# A nanobody against ribosomal protein uL30

Let's begin with the surface our nanobody covers: a stretch of helices, where nonpolar side chains sit among positively charged ones, and the strands and loops beside it. It belongs to uL30, a protein of the bacterial large ribosomal subunit.

Here is the target: MSEERRQDPVRKIRVQYYRSAIGRSKHQKRIIRSMGFTKLNQIIEQPDTPAIRGAIAKVPHLLRIVE

And here is our starting binder: EVQLVESGGGVVQPGGSLRLSCAASGFTFSKSLMSWVRQAPGKGPEWVSSIFPDPELALYADSVKGRFTISRDNSKNTLYLQMNSLRPEDTALYYCAKEDFRDPDNTYSSQGTLVTVSS

In silico complex, binder last:
Amino acid sequence: MSEERRQDPVRKIRVQYYRSAIGRSKHQKRIIRSMGFTKLNQIIEQPDTPAIRGAIAKVPHLLRIVE
Amino acid sequence: EVQLVESGGGVVQPGGSLRLSCAASGFTFSKSLMSWVRQAPGKGPEWVSSIFPDPELALYADSVKGRFTISRDNSKNTLYLQMNSLRPEDTALYYCAKEDFRDPDNTYSSQGTLVTVSS
Repeated sequence: MSEERRQDPVRKIRVQYYRSAIGRSKHQKRIIRSMGFTKLNQIIEQPDTPAIRGAIAKVPHLLRIVE
Repeated sequence: EVQLVESGGGVVQPGGSLRLSCAASGFTFSKSLMSWVRQAPGKGPEWVSSIFPDPELALYADSVKGRFTISRDNSKNTLYLQMNSLRPEDTALYYCAKEDFRDPDNTYSSQGTLVTVSS
């Protein structure tokens, strides 16, 4: 049996694109763009889920969680 | 209505392989970030893998990299996880999730399918 939706809204975390992807691999640049970042130092609110935290942890030199 | 239905779990010996499937409906699958998450008994959820709308953009947890492969088939609205070289520590409830980076309230997950790796 599957669920269509989680019961409660997920908690949110603030993620900052704090270091430029200039000079980084195409793969890393695509991660930054696909996560919605368009300019350096931008902060985007994202769901606090294991999947999102795992994705951020793959580029810790470019993205960080801020308060 | 968003639905995620997973299958393919079961009991397998160490070193074995399983392929999990997650059939999706109720949203535009081809434009969604899809993930596999697992939860071992008595532990919190652990991210396993994610695949972006671009199927070549896939990410893996270090604990599964080289052994697991995430893929998607947009013509069938189906997400896959190929699990090879399974170990007892891979034992967990595996579920798929639809994520939305811009709207956290659009995150959905399936009920899960149990994978047991034991001799």

All the structures and binding effects we discuss are computed, not measured. Numbering runs sequentially along each chain, without any antibody scheme. A script picks replacements in the binder, and each trial is compared with the best design so far, which we call the reference.

## Trial 1: E56D/F101L/N106G

Versus the starting design, E56D/F101L/N106G is predicted to bind better. The binder's F101 lies against the target's M35, Q46 and I52; the smaller leucine keeps the nonpolar M35 and I52 and lets go of Q46. Binder position 56 only grazes target R30 either way, 106 has no lasting partner, and L57 leaves target H27. Leucine may suit its nonpolar patch better, but we cannot separate the replacements. All three go forward.

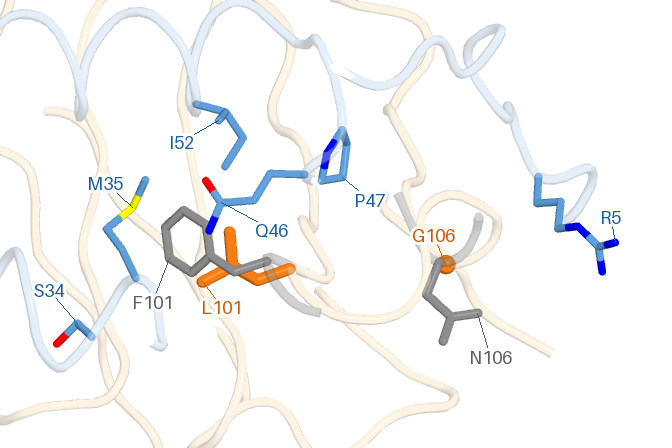
F101L and N106G, with old side chains gray, new ones orange and target residues, including M35, Q46 and I52, blue. Dashes in these pictures mark polar contacts in a single prediction; the text goes by what most predictions agree on, which may be fewer bonds.

## Trial 2: T107V

Under T107V, predicted binding is greatly improved. Threonine merely brushes several target residues, whereas valine settles against P47 and T49. Elsewhere, binder R102 gains target I44, and binder E99 loses its packing against target T49. Valine is about threonine's size, with a methyl in place of the hydroxyl, so it plausibly sits against the proline ring without the cost of burying a polar group. V107 joins the reference.

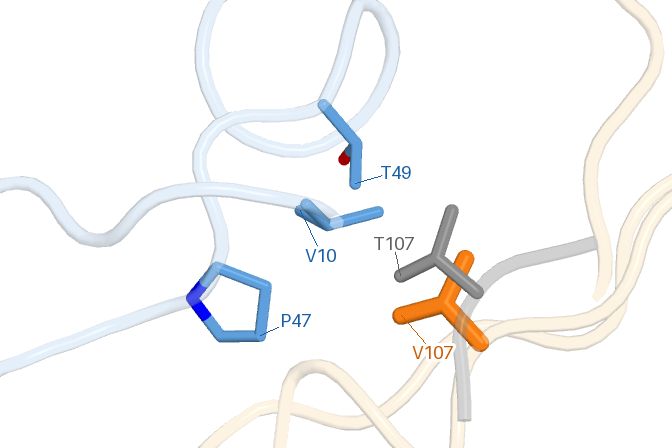
T107V with the target's V10, P47 and T49.

## Trial 3: D105P

D105P is expected to impair binding severely. The aspartate has no regular partner, while proline meets the target's K12, Q46 and P47. But the pose shifts: the binder's P55 and D56 lose backbone hydrogen bonds to target R30, although binder D54 gains a salt bridge to it. Proline's rigidity may reshape the loop at a cost across the interface. We keep D105.

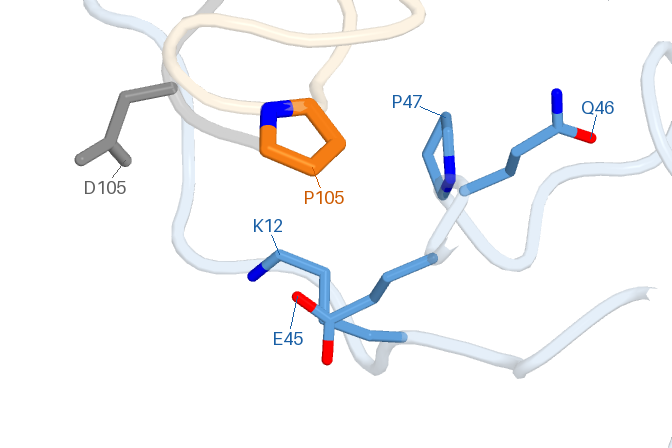
D105P near target K12, Q46 and P47, with the old binder laid onto the new pose.

## Trial 4: D100E

Against the reference, D100E binds far worse in the model. The charge is unchanged and the side chain just one carbon longer. Faint contacts with the target's P47 and I52 disappear, as does the backbone hydrogen bond from binder P55 to target R30. These small changes hardly explain the size of the effect; perhaps the shorter aspartate supports the loop's shape. D100 stays.

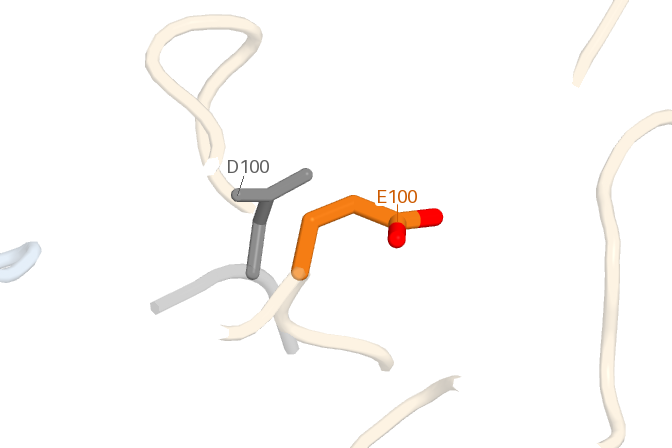
D100E, with no target residue close enough to draw.

## Trial 5: F52Y

With F52Y, computed binding to the target is improved. Phenylalanine touches the target's S34 and M35, and tyrosine retains only S34. The added hydroxyl might suit a partly polar location, but no new hydrogen bond appears, so the contacts leave this gain unexplained. We carry Y52 forward.

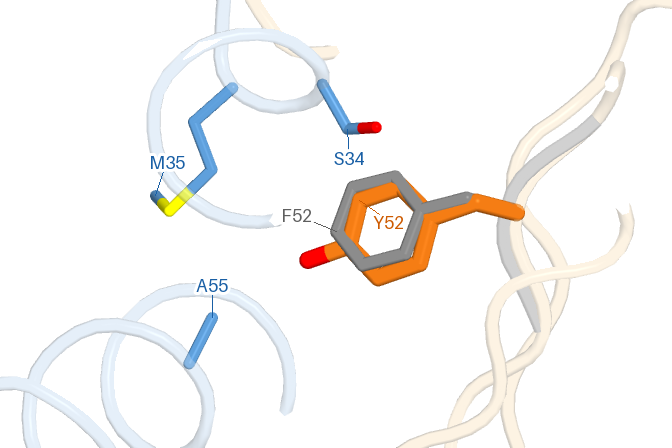
F52Y with the target's S34, M35 and A55.

## Trial 6: P55Y/A58S/P104Q

P55Y/A58S/P104Q is predicted to weaken binding greatly. Binder position 55 still leans on target R30, and 58 still skims target H27. However, P104 nestles against the target's V10, K12 and P47, while glutamine scarcely reaches K12. The binder's V37 and V107 also lose target P50 and P47 respectively, and its E99 shifts its packing from target A51 to T49. Losing P104 is my suspect, though it isn't isolated. The reference stands.

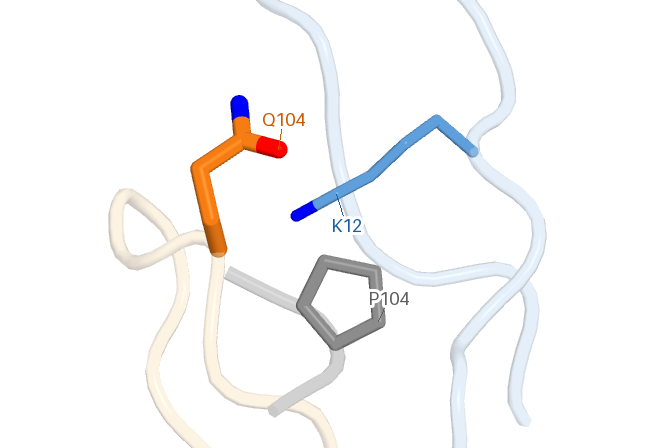
P104Q near target K12, with the old binder laid onto the new pose.

## Trial 7: L33K/P104A/D105L

Compared with the reference, L33K/P104A/D105L is modelled as binding far worse. Alanine gives up the proline's hold on target V10, K12 and P47. The new L105 finds target Q7, and K33 puts a charge at the fringe of the target's nonpolar I52. Among other rearrangements, binder L101 trades target M35 for Q46 and P47. Any of these replacements could contribute, and we keep none.

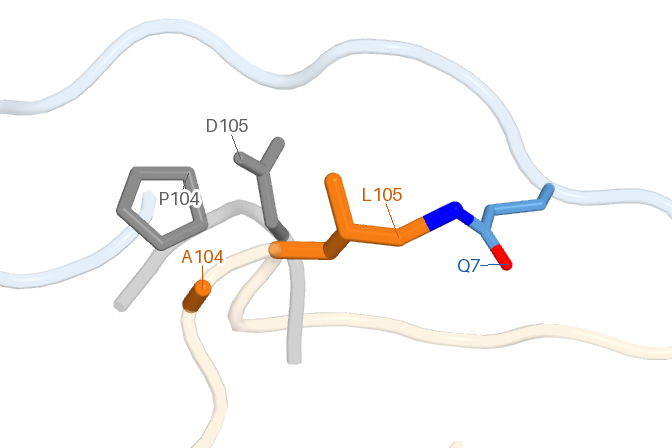
P104A and D105L near target Q7, with the old binder laid onto the new pose.

## Trial 8: L57Y

Under L57Y, predicted binding is badly impaired. Leucine rests on the target's R30 and I31. Tyrosine keeps R30 and lies against target H27, hydrogen bonding to both its side chain and its backbone, but loses I31. Notice that new hydrogen bonds don't guarantee a gain: the nonpolar fit against I31 seems to be worth more. We retain L57.

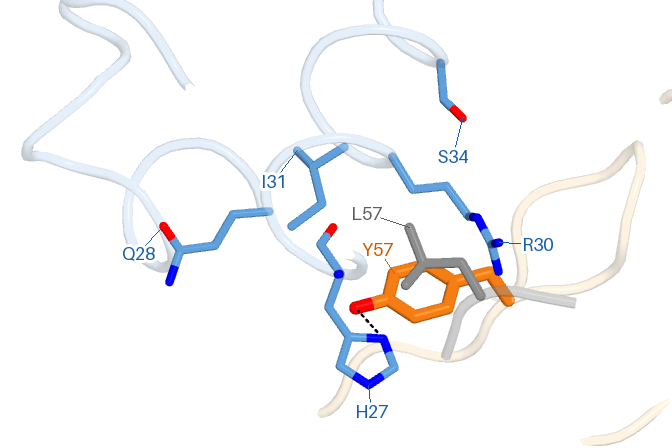
L57Y among target residues including H27, R30 and I31.

## Trial 9: D100L/R102Q/P104S

D100L/R102Q/P104S is expected to damage binding heavily. The variant cannot be placed reliably on the target, so we have only the old contacts. In the reference, D100 and R102 touch the target lightly around P47, while P104 fits against its V10, K12 and P47. Removing two charges and a proline may disorganize this binder loop. We set the variant aside.

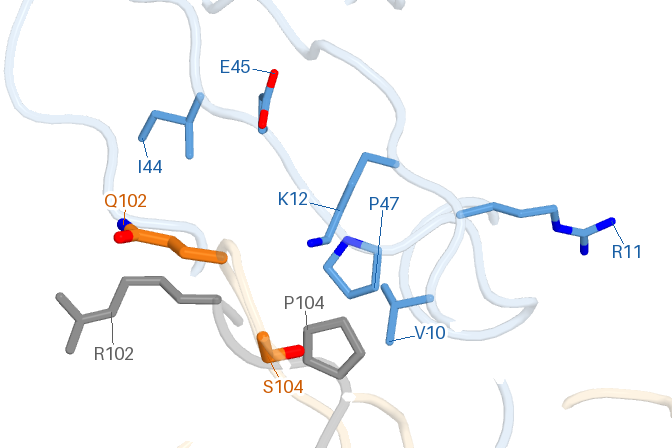
R102Q and P104S with target residues including V10, K12, E45 and P47.

## Trial 10: L101H

Relative to the reference, L101H is computed to bind far worse. Histidine contacts the target's M35 just as leucine does. Around it, binder E99 moves its packing from target A51 to T49, and target V10 passes from binder P104 to V107. A polar ring is presumably a poorer companion for methionine than the nonpolar side chains we have seen here. L101 remains.

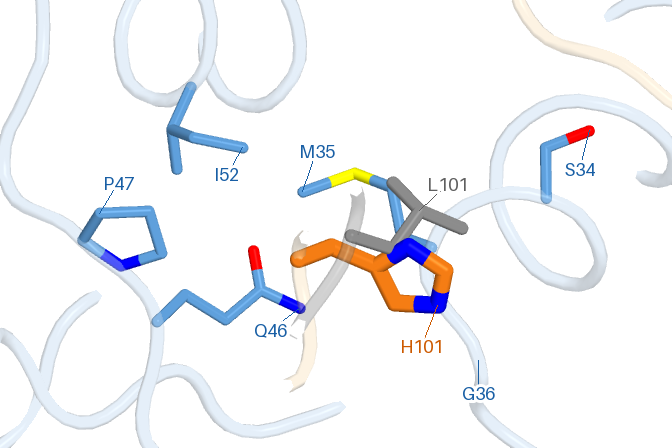
L101H with target residues including M35, Q46 and I52.

## Trial 11: L57H/L59Y/E99Y

With L57H/L59Y/E99Y, modelled binding is sharply reduced, and no dependable pose emerges. In the reference, both leucines touch the target's I31, with L57 also on its R30 and L59 on its A55. Binder E99 hydrogen bonds to target T49 and lies against A51. Bulky rings may not fit so close to these helices, though we cannot assign individual blame. Nothing goes forward.

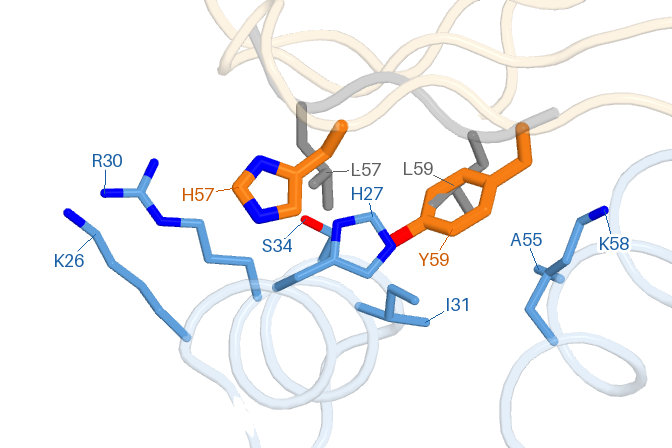
L57H and L59Y with target residues including R30, I31 and A55.

## Trial 12: Y52L/P55N/D103E

Y52L/P55N/D103E is predicted to impair binding greatly. Leucine at 52 keeps target S34 and adds I31, asparagine at 55 stays on target R30, and glutamate at 103 loses a glancing touch on target P47. The pose moves, with binder L57 sliding from target I31 to H27 and binder P104 leaving target V10 and K12. Those losses may account for the result, whichever replacement causes them. The reference is unchanged.

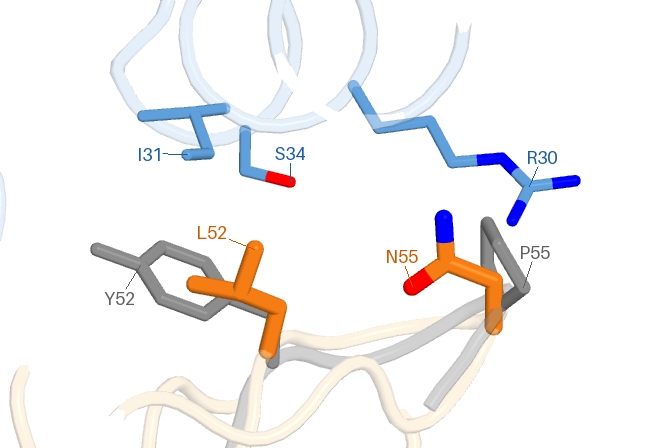
Y52L and P55N near target R30, I31 and S34, with the old binder laid onto the new pose.

## Trial 13: Y52F/R102G/P104K

Versus the reference, Y52F/R102G/P104K is expected to bind far worse. Its placement is too uncertain to read contacts from. Y52F undoes an earlier gain beside target S34, but our earlier designs dock with phenylalanine there. I therefore also suspect the other replacements: glycine adds flexibility, and lysine at 104 could bring a positive charge near the target's K12. We adopt none.

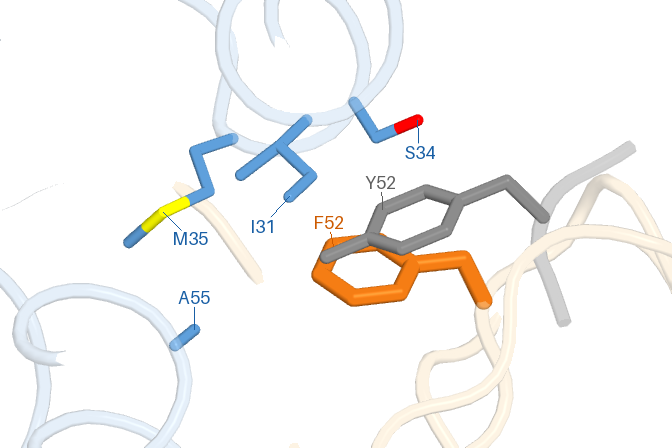
Y52F with the target's I31, S34, M35 and A55.

## Trial 14: P55W

Under P55W, predicted binding is roughly preserved. Tryptophan maintains proline's contact with the target's R30 and extends to R33, while binder D54 picks up target S34. There is apparently room for a large ring along these arginines, but the extra contact brings no clear benefit. The reference keeps P55.

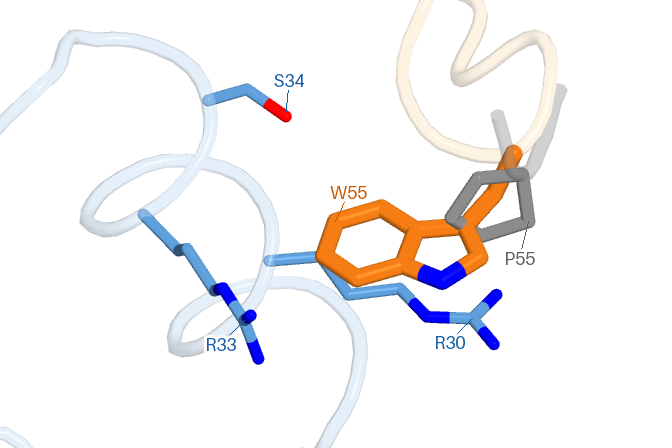
P55W with the target's R30, R33 and S34.

## Trial 15: L57Q

L57Q is computed to weaken binding severely, leaving no trustworthy pose. Glutamine is fairly close to leucine in size, but it offers a polar amide where leucine meets the target's R30 and I31. Together with the tyrosine result, this suggests that the site prefers a side chain both compact and nonpolar. L57 stays.

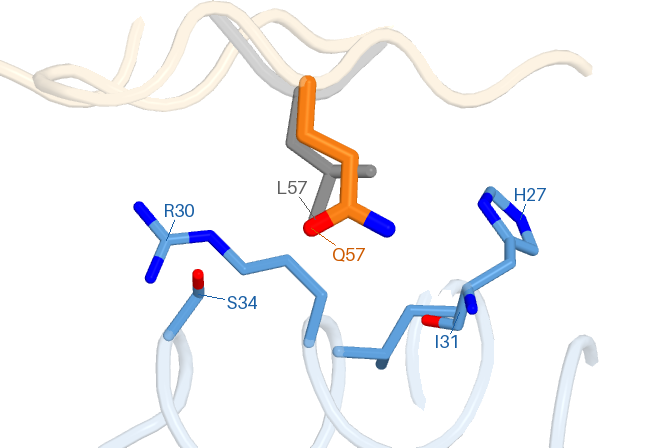
L57Q near target H27, R30 and I31, with the variant laid onto the earlier design's pose.

## Trial 16: D105W

Against the reference, D105W is predicted to bind far worse. The aspartate has no persistent target contact and the variant has no reliable placement, so contacts cannot explain this. Each replacement tried at 105 exchanges a charge for a nonpolar side chain; aspartate may help through loop shape, solvation or longer-range attraction. We keep it.

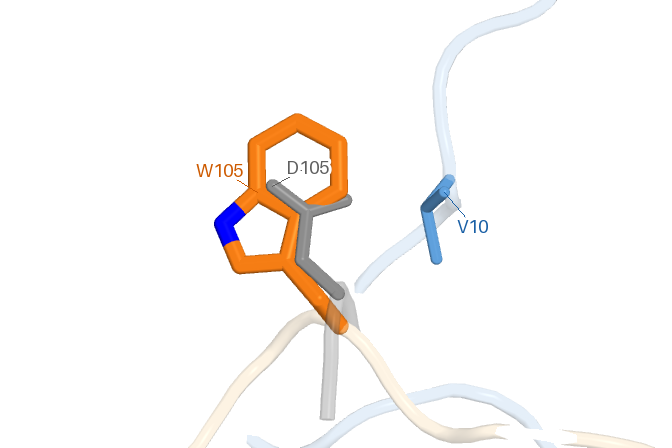
D105W near target V10, with the variant laid onto the earlier design's pose.

## The resulting design and what the target wants

Our best design is the reference from trial 5. It carries F52Y/E56D/F101L/N106G/T107V, has a confidently modelled interface, and is predicted to bind far better than the start.

Here is its sequence: EVQLVESGGGVVQPGGSLRLSCAASGFTFSKSLMSWVRQAPGKGPEWVSSIYPDPDLALYADSVKGRFTISRDNSKNTLYLQMNSLRPEDTALYYCAKEDLRDPDGVYSSQGTLVTVSS

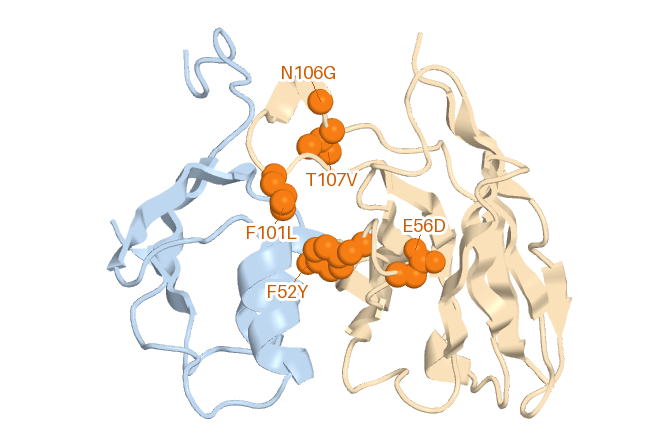
The whole final complex, with the target pale blue, the binder pale orange and side chains that differ from the start as orange spheres.

So what do the predictions favor? Chiefly, compact nonpolar side chains on the binder: L57 and L59 around target I31, L101 on target M35, and V107 against target P47 and T49. They also appear to favor P104 against target V10, K12 and P47, although it is only ever replaced alongside other residues, as is L59. Tyrosine is preferred to phenylalanine at binder position 52, beside target S34, while 55 accepts proline or tryptophan.

The rest of the modelled interface is never tested singly. Binder W47 covers target P50, A51, G54 and K58, with binder V37 also on P50. Binder E99 hydrogen bonds to target T49. The target's K58 takes a backbone hydrogen bond from binder Y60 and a salt bridge from D62, despite the like charge of binder K65 nearby.

Finally, the predictions argue against polar or bulky replacements at binder position 57, histidine at 101, and disturbing D100 or D105, however little those aspartates touch the target. They favor a snug nonpolar fit, with these loop residues left in place, over simply adding contacts.